# Substitutions in an antibody Fv modelled against a bacterial mRNA interferase

The target is a bacterial mRNA interferase, a type of enzyme that cleaves messenger RNA.

Target sequence: MPLEISKFSIFIADLGETLGTEPGKIRPVVVIQTDLLNDAHPSTIVCPLTTNILPKGQPIRVRVSPSRSSGLRQDSEVMVDQIRTIDNRRFLRRIGRLTRGQKERLARAVHLLVCE

Starting Fv: VH: EVQLQQSGPELVQPGASVKISCKTSGYTFTSNLMHWVKQSHGKSLEWIGGINIYTGEASYKQSFKDKATLTVDKSSSTAYMELNSLTSEDSAVYYCATPGFNYWGQGTLVTVSA VL: DILLTQSPAILSVSPGERVSFSCRASQSVDQRLHWFQQRINGSPRLLIEYASFLLSGIPSRFSGSGSGTDFTLTINSVESEDIADYYCQQSKSKSPTFGSGTKLEIK

In silico complex, binder last:
């Protein structure tokens, strides 16, 4: 089966070596790229997830709890300030997707960080 | 549902050849690689090689390069492994498996009688 | 080839106990280490990919950890259905290799 890359899906991806403050290694990422590009474009815009949970109220973080829908087994946060494009070959496996509320919070966080 | 159905057990004489089949169902060619793995009795798993089911291109572990030949019939979604010049050291269960080893065939027992 | 050494060869525990399986690689495989279960007369079954990511349908009592050369598979409360051989496998190199295995027995 080809990987179906869709907005707000969560994948395990190989981000390569860690460089300074840039997260690397194999970790979950969430797709934030528009589905208008996802079948044709060879790269995809994502935000990595981390289990290093920051204090509440951080506008650059979106909490994602363990669940069947997310596919996560530990509490995690989407690192919106670590937004990046990765080559589609870096995706390893789809594990889930965000809930409606998480999608809304993530969209607002991306808008705040990038568009305002 | 992905299924890998292997051919049945083989009892063969030393020096003979055997051809094992692995028929796939529920599996699309967009996941193109089929692995072959040997497991001798009481021993661990040993990768033999893999074949791209779409292109027919095969690669082998060096120790199996002269022992195994991997082929594919795309029209029947069937991969094959032929083992030549059999000896008692080739007696084992042989598995086919999908990329990432997510799905495995049921195994084919090959017994080389001395 | 990257050699994977599993220890111990046999683990014998009581139901409900916590058990850990060790896998050590001869060189770093980063996170590209995977765990399999093989019950008697069965085919291998993938449990964990990339050191710590459980496959769908695998009970939550299974977990994996590690990176580089040292890896651990843990069952936090062993059940009778867990009687099996357990193998690690690396995908860092083009030629995958498997560990020697650890047999889990229930007392």
């Amino acid at each position: 089966m080809p990987l179906e890359i869709s907005k707000f899906s969560i994948f395990i991806a190989d981000l390569g070596e860690t460089l300074g403050t840039e997260p690397g290694k194999i970790r979950p990422v969430v797709v934030i790229q528009t589905d208008l590009l996802n079948d044709a474009h060879p790269s995809t815009i994502v935000c990595p997830l981390t289990t290093n949970i920051l204090p509440k109220g951080q506008p650059i973080r979106v909490r994602v709890s363990p669940s069947r829908s997310s596919g996560l087994r530990q509490d995690s946060e989407v690192m919106v300030d670590q937004i990046r494009t990765i080559d589609n070959r870096r995706f390893l496996r789809r594990i889930g997707r965000l809930t409606r509320g998480q999608k809304e919070r993530l969209a607002r966080a991306v808008h705040l960080l990038v568009c305002e | 549902e992905v299924q890998l159905q292997q051919s049945g057990p083989e009892l063969v004489q030393p020096g003979a050849s055997v051809k094992i089949s692995c028929k796939t169902s529920g599996y699309t060619f967009t996941s193109n690689l089929m692995h072959w793995v040997k497991q001798s009795h009481g021993k661990s798993l040993e990768w033999i090689g893999g074949i791209n089911i779409y292109t027919g291109e095969a690669s082998y572990k060096q120790s199996f390069k002269d022992k195994a030949t991997l082929t594919v019939d795309k029209s029947s979604s069937t991969a094959y492994m032929e083992l030549n010049s059999l000896t008692s050291e080739d007696s084992a269960v042989y598995y086919c498996a999908t990329p990432g080893f997510n799905y495995w065939g049921q195994g084919t027992l090959v017994t080389v009688s001395a | 080839d990257i050699l994977l050494t599993q220890s111990p060869a046999i683990l014998s525990v009581s139901p409900g106990e916590r058990v850990s399986f060790s896998c050590r690689a001869s060189q770093s495989v980063d996170q590209r280490l995977h765990w399999f279960q093989q019950r008697i007369n069965g085919s291998p079954r993938l449990l964990i990919e990339y050191a710590s990511f459980l496959l769908s349908g695998i009970p939550s009592r299974f977990s994996g950890s590690g990176s580089g050369t040292d890896f651990t598979l843990t069952i936090n409360s062993v059940e009778s259905e867990d009687i099996a051989d357990y193998y690690c496998q690396q995908s860092k190199s083009k030629s995958p290799t498997f560990g020697s295995g650890t047999k889990l027995e229930i007392k």

The site is a strand surface bearing hydrophobic Ile12, Ile26, Leu92 and Ile95 and charged Asp14 and Arg93, bordered by the target's N terminus and its Pro66–Arg73 loop. All structures and binding outcomes here come from computation, and none is measured.

Antibody residues are marked HC (heavy chain) or LC (light chain) and numbered sequentially along each chain. Unmarked residues belong to the target. Each candidate is made from, and compared with, the best design so far, called the template.

## CDR-H1 and the light-chain loops

The first candidate carries HC T28S/LC Y50R. HC Thr28 grazes Met1, while LC Tyr50 packs against Ile26 and Leu92. The pair ranks worse, and no reliable pose emerges. Trading an aromatic ring for a charge beside hydrophobic residues is a plausible cause, though the two changes are not separated.

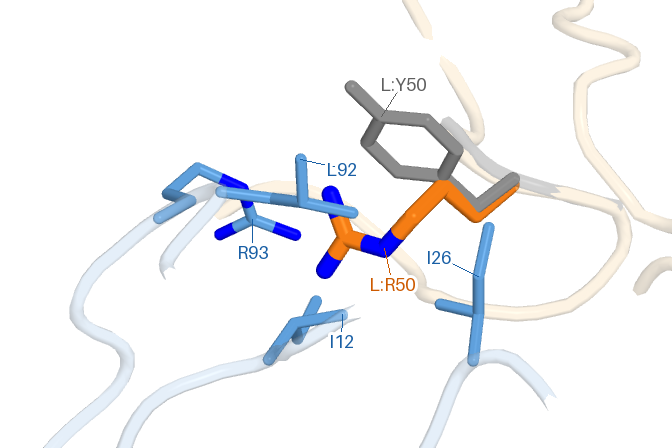
LC Y50R, laid onto the earlier design's pose, near Ile12, Ile26, Leu92 and Arg93, with the old side chain gray, the new one orange and target residues blue. In every panel, a dashed line is a polar contact in that particular model; some don't hold up in repeat predictions, and the text doesn't count them.

HC T30I/LC R32M replaces a threonine resting on Pro2 and an arginine that forms a salt bridge with Asp14. Predicted affinity decreases, and the model cannot place the Fv with confidence. Methionine offers Asp14 no polar partner, which may contribute.

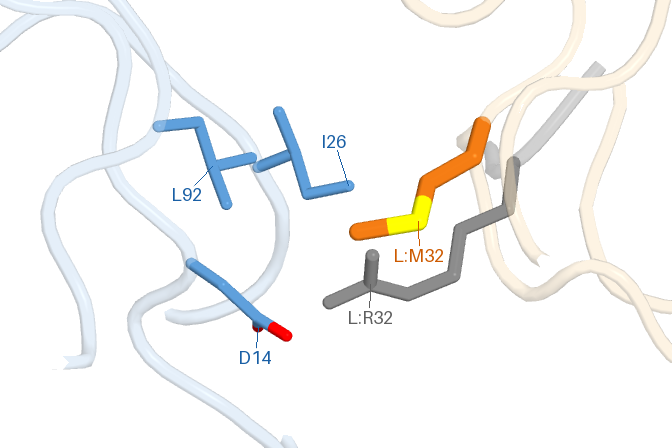
LC R32M with Asp14, Ile26 and Leu92.

## CDR-H3 and CDR-L2 on the strands

HC N102E alters a CDR-H3 asparagine that has no stable contact with the target. This substitution is computed to be favorable and enters the template. HC Glu102 forms a salt bridge with Arg93, which LC Glu49 also engages in the starting design. The added charge pairing apparently outweighs the loss of HC Thr30 packing on Pro2.

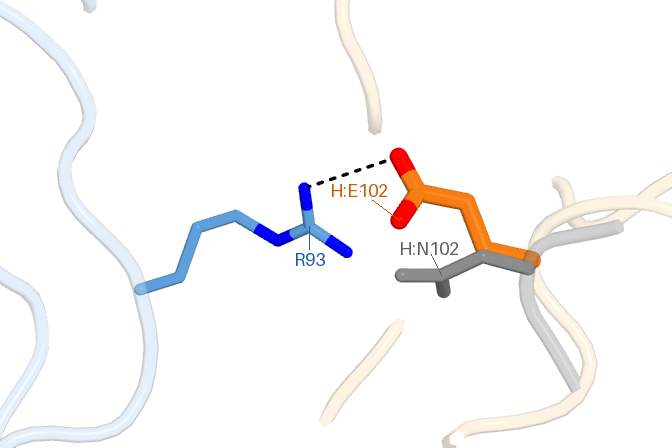
HC N102E with Arg93.

In HC T30D/LC F53I, the original threonine only brushes Met1 and Pro2, whereas the phenylalanine lies against Ile12, Ile26 and Pro28. Computed binding goes down sharply, with no dependable pose. Either the new charge or the loss of the ring could be responsible.

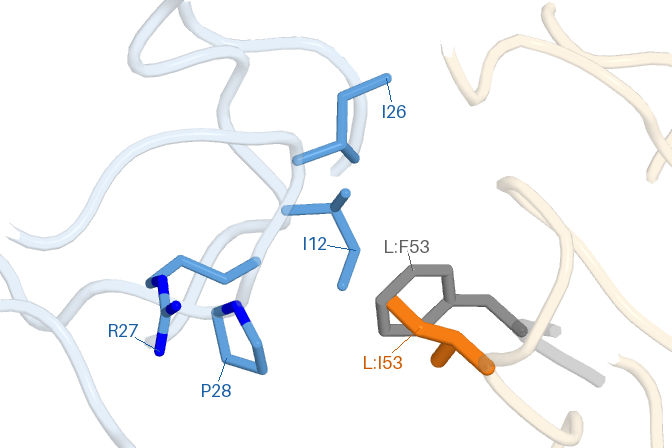
LC F53I with Ile12, Ile26, Arg27 and Pro28.

LC F53L changes that same phenylalanine alone, again removing the ring from Ile12, Ile26 and Pro28. The candidate ranks far worse, and its placement is uncertain. Leucine is also hydrophobic, so this template seems to depend on the shape or reach of the side chain.

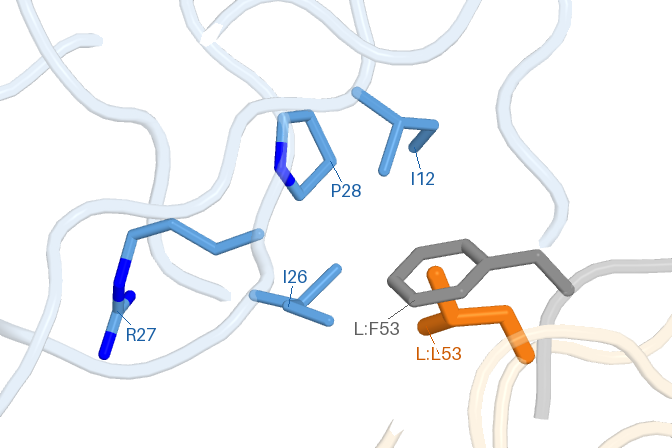
LC F53L with Ile12, Ile26, Arg27 and Pro28.

## The Asp14 patch and the Pro66–Arg73 loop

LC R32Y/S56W replaces the arginine paired with Asp14 and a serine that scarcely reaches Arg73. By the model, this candidate is more likely to bind, and both substitutions are kept. LC Tyr32 hydrogen-bonds to Asp14 and packs on Ile26 and Leu92, LC Trp56 lies against Ser67, Arg68 and Arg73, and LC Phe53 picks up Arg27. Both new rings probably bury more surface, with the tyrosine hydroxyl still serving the aspartate.

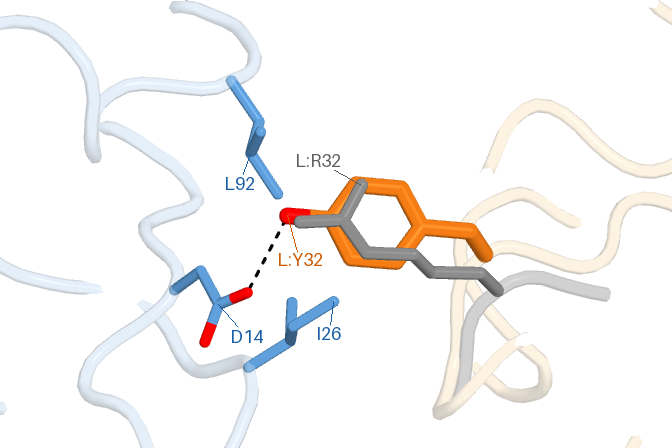
LC R32Y with Asp14, Ile26 and Leu92.

HC G100H/LC L54G changes a glycine without steady contacts and a leucine packed against Arg73. Predicted affinity increases, making this the template. HC His100 packs on Arg93, while LC Gly54 hardly touches Arg73. Nearby, LC Phe53 exchanges Ile26 and Arg27 for Leu72 and Ile95, LC Trp56 gains Pro66, and LC Leu55 loses a backbone hydrogen bond to Arg73. The benefit may come from the histidine, from a resettled CDR-L2, or from both.

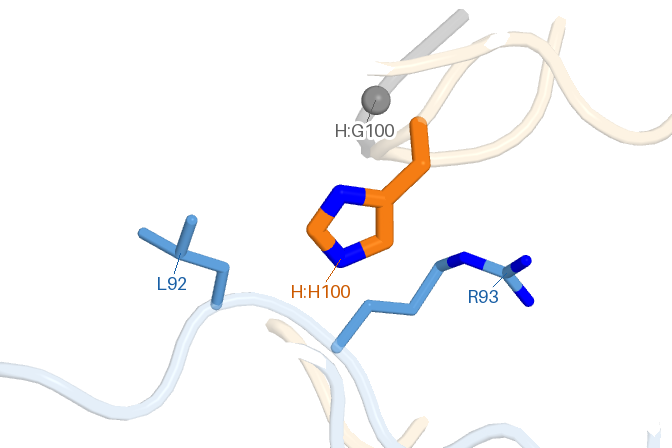
HC G100H with Leu92 and Arg93.

The next candidate is HC N32Y/LC F53I. HC Asn32 hydrogen-bonds to the Met1 backbone, and LC Phe53 now contacts Ile12, Pro28, Leu72 and Ile95. Computed binding goes up, and both changes carry forward. HC Tyr32 makes no lasting contact and HC Tyr54 leaves Met1, but LC Ile53 packs on Ile12 and Ile26. LC Leu55 reaches Ile95, the LC Gly54 backbone bonds to Arg73, and the HC Glu102–Arg93 salt bridge, which had lapsed, returns. Isoleucine may suit the remodelled CDR-L2 better than the original loop, although its partner substitution also differs from the earlier attempt.

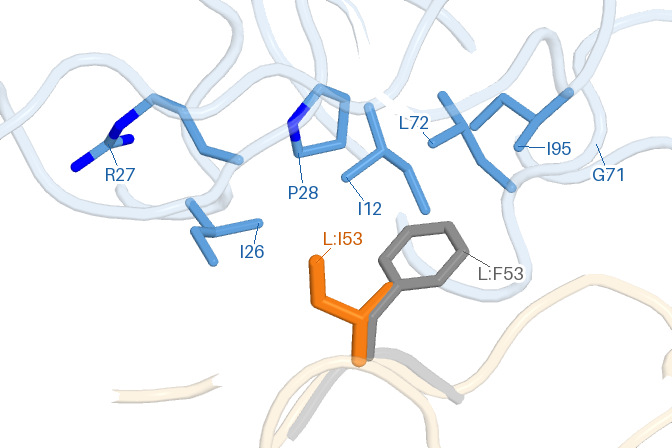
LC F53I with Ile12, Ile26, Pro28, Leu72 and Ile95 among the target residues drawn.

## The N-terminal edge and the light-chain face

HC Y32F removes the hydroxyl from a tyrosine with no steady target contact. The ranking is essentially unchanged, so the template stays. HC Phe32 packs on Met1, while LC Ile58 loses a backbone hydrogen bond to Arg73. The hydroxyl appears dispensable.

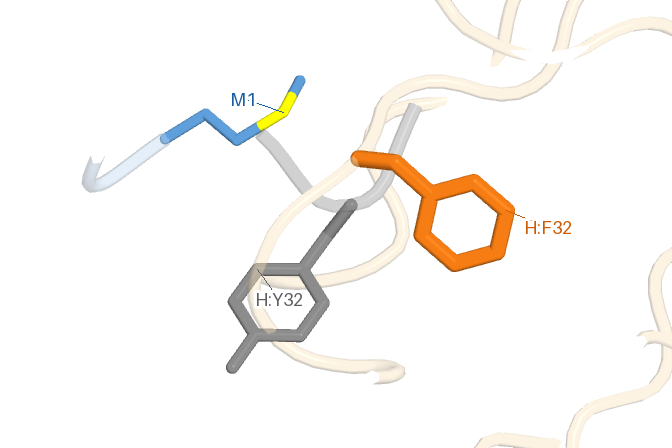
HC Y32F with Met1.

LC Y32R/G54S alters the tyrosine that touches Asp14, Ile26 and Leu92, and the glycine whose backbone bonds to Arg73. The combination is computed to be strongly unfavorable. LC Arg32 restores the Asp14 salt bridge and keeps Ile26 but not Leu92. LC Ser54 bonds to and packs on Arg73, yet the LC Ile58 bond to that residue disappears. The new polar contacts seemingly fail to compensate for lost ring packing or a disturbed loop.

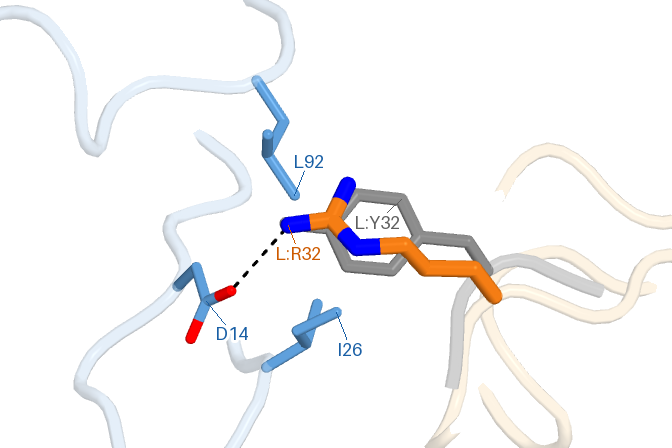
LC Y32R with Asp14, Ile26 and Leu92.

HC H100Q/LC W56S replaces the histidine on Arg93 and a tryptophan that covers Pro66, Ser67, Arg68 and Gly71, with a backbone-to-backbone hydrogen bond to Gly71. Predicted affinity decreases steeply. HC Gln100 still packs on Arg93, but LC Ser56 manages only a bond to the Ser67 backbone and packing on Gly71. The HC Glu102–Arg93, LC Gly54–Arg73 and LC Leu55–Ile95 contacts also vanish. Removal of the indole is the likelier cause, though it is not tested alone.

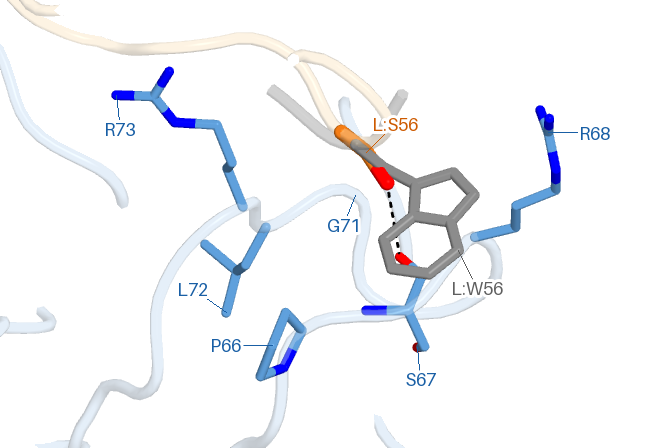
LC W56S with Pro66, Ser67, Arg68, Gly71, Leu72 and Arg73.

## Arg93 and its surroundings

In HC T30G/LC E49Y, the threonine skims Met1, Pro2 and Leu3, and the framework glutamate forms a salt bridge with Arg93. The model finds this candidate much less likely to bind. HC Gly30 still skims the N terminus, and LC Tyr49 packs on Arg93 without balancing its charge. The LC Gly54–Arg73 and LC Trp56–Gly71 hydrogen bonds are lost, as is LC Leu55 packing on Ile95, suggesting that the bulky ring may unsettle CDR-L2.

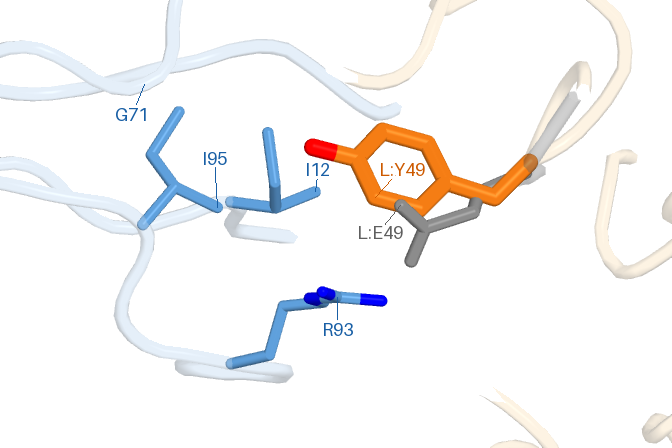
LC E49Y with Ile12, Gly71, Arg93 and Ile95.

LC I53Q puts an amide in place of the isoleucine packed on Ile12 and Ile26. Computed binding goes down. LC Gln53 only grazes these residues, Arg27 and Pro28, and the HC Glu102–Arg93, LC Gly54–Arg73 and LC Leu55–Ile95 contacts drop out. A polar group probably fits this hydrophobic patch poorly, loosening neighboring contacts.

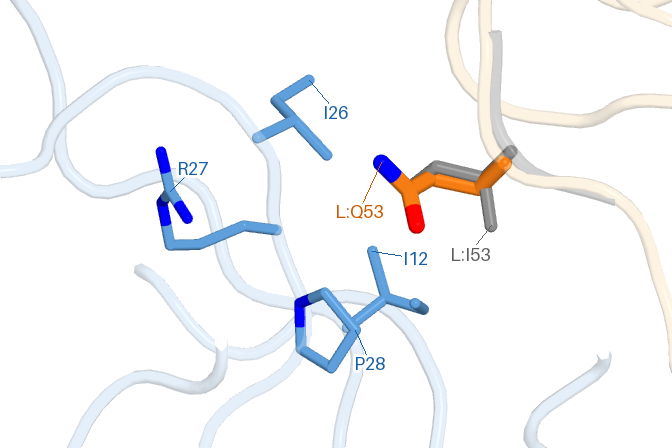
LC I53Q with Ile12, Ile26, Arg27 and Pro28.

HC Y32W/E102W changes the tyrosine that lacks steady contacts and the glutamate paired with Arg93. This candidate ranks worse. HC Trp32 packs on Met1 and HC Trp102 on Arg93, while LC Glu49 gains Ile12 and LC Ile58 loses its bond to Arg73. Packing against the arginine may be a poor replacement for a salt bridge.

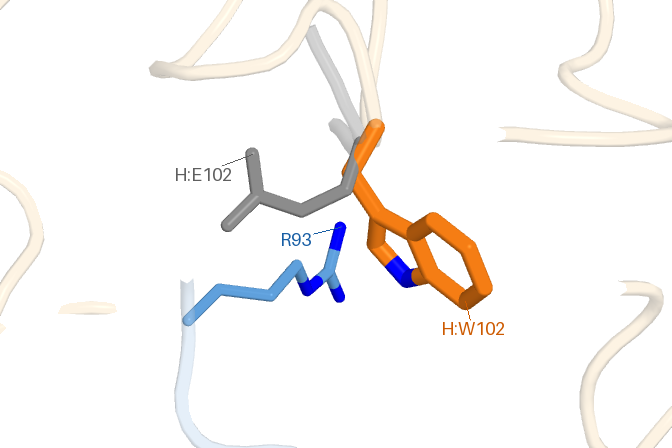
HC E102W with Arg93.

## The flanks of the site

HC T30D/LC W56S replaces the threonine lying lightly on Met1 to Leu3 and the tryptophan spread over Pro66, Ser67, Arg68 and Gly71. Predicted affinity decreases greatly. HC Asp30 packs on Leu3 and LC Glu49 on Ile12, but LC Ser56 again reaches only Ser67 and Gly71. The same HC Glu102, LC Gly54 and LC Leu55 contacts disappear as with the earlier LC W56S candidate. That repetition points toward the tryptophan, although HC T30D has also appeared in another poorly ranked pair.

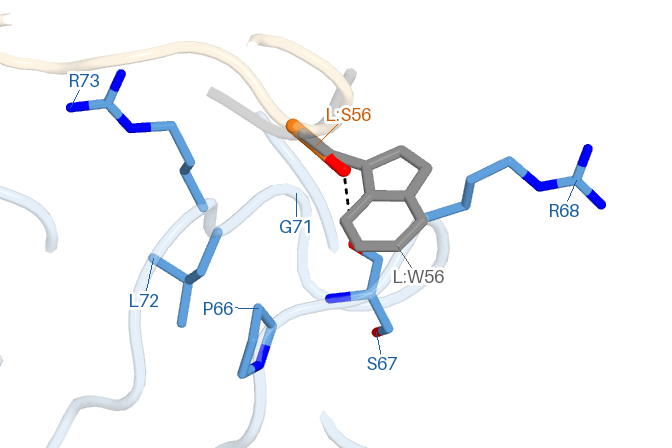
LC W56S with Pro66, Ser67, Arg68, Gly71, Leu72 and Arg73.

HC Y32W alone enlarges a ring that has no stable hold on the target. Computed binding stays about level, and the template is retained. HC Trp32 merely brushes Met1. The position seems indifferent among the aromatics tried, which implicates HC E102W in the earlier decline of HC Y32W/E102W.

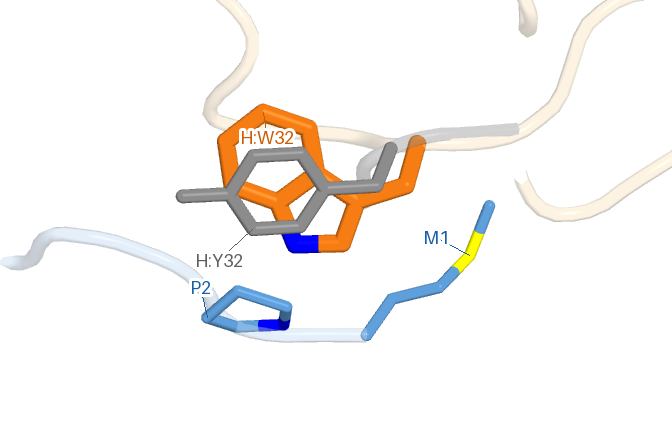
HC Y32W with Met1 and Pro2.

## The resulting interface

The best design carries HC N32Y/G100H/N102E and LC R32Y/F53I/L54G/S56W. It ranks far better than the starting Fv, and its interface is predicted with confidence.

Final Fv: VH: EVQLQQSGPELVQPGASVKISCKTSGYTFTSYLMHWVKQSHGKSLEWIGGINIYTGEASYKQSFKDKATLTVDKSSSTAYMELNSLTSEDSAVYYCATPHFEYWGQGTLVTVSA VL: DILLTQSPAILSVSPGERVSFSCRASQSVDQYLHWFQQRINGSPRLLIEYASIGLWGIPSRFSGSGSGTDFTLTINSVESEDIADYYCQQSKSKSPTFGSGTKLEIK

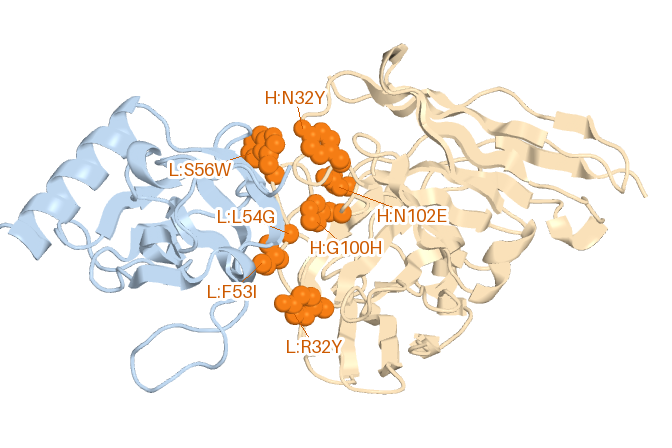
The whole final complex, with the target pale blue, the Fv pale orange and side chains that differ from the start as orange spheres.

The predictions favor an interface carried mainly by the light chain, with CDR-H3 assisting at Arg93. That arginine is best met by acidic side chains at LC 49 and HC 102, with HC His100 packed alongside. On the hydrophobic strands, the model prefers tyrosines at LC 32 and LC 50, the former also bonding to Asp14, while LC Gln31 bonds to the Ile26 backbone and LC Leu55 covers Ile95. LC 53 needs a hydrophobic side chain whose shape suits the surrounding loop, here isoleucine.

At the Pro66–Arg73 loop, the favored arrangement has a large aromatic, tryptophan, at LC 56 and glycine at LC 54. Arg73 is held by the backbones of LC Gly54, Ile58, Pro59 and Phe62. Contact with the target's N terminus appears to add little.

The predictions argue against polar or charged replacements on the hydrophobic patch, aromatics in place of either glutamate at Arg93, and a small residue at LC 56. Because many substitutions come in pairs, the clearest single-position evidence is for an acid at HC 102 and a well-fitted hydrophobic side chain at LC 53.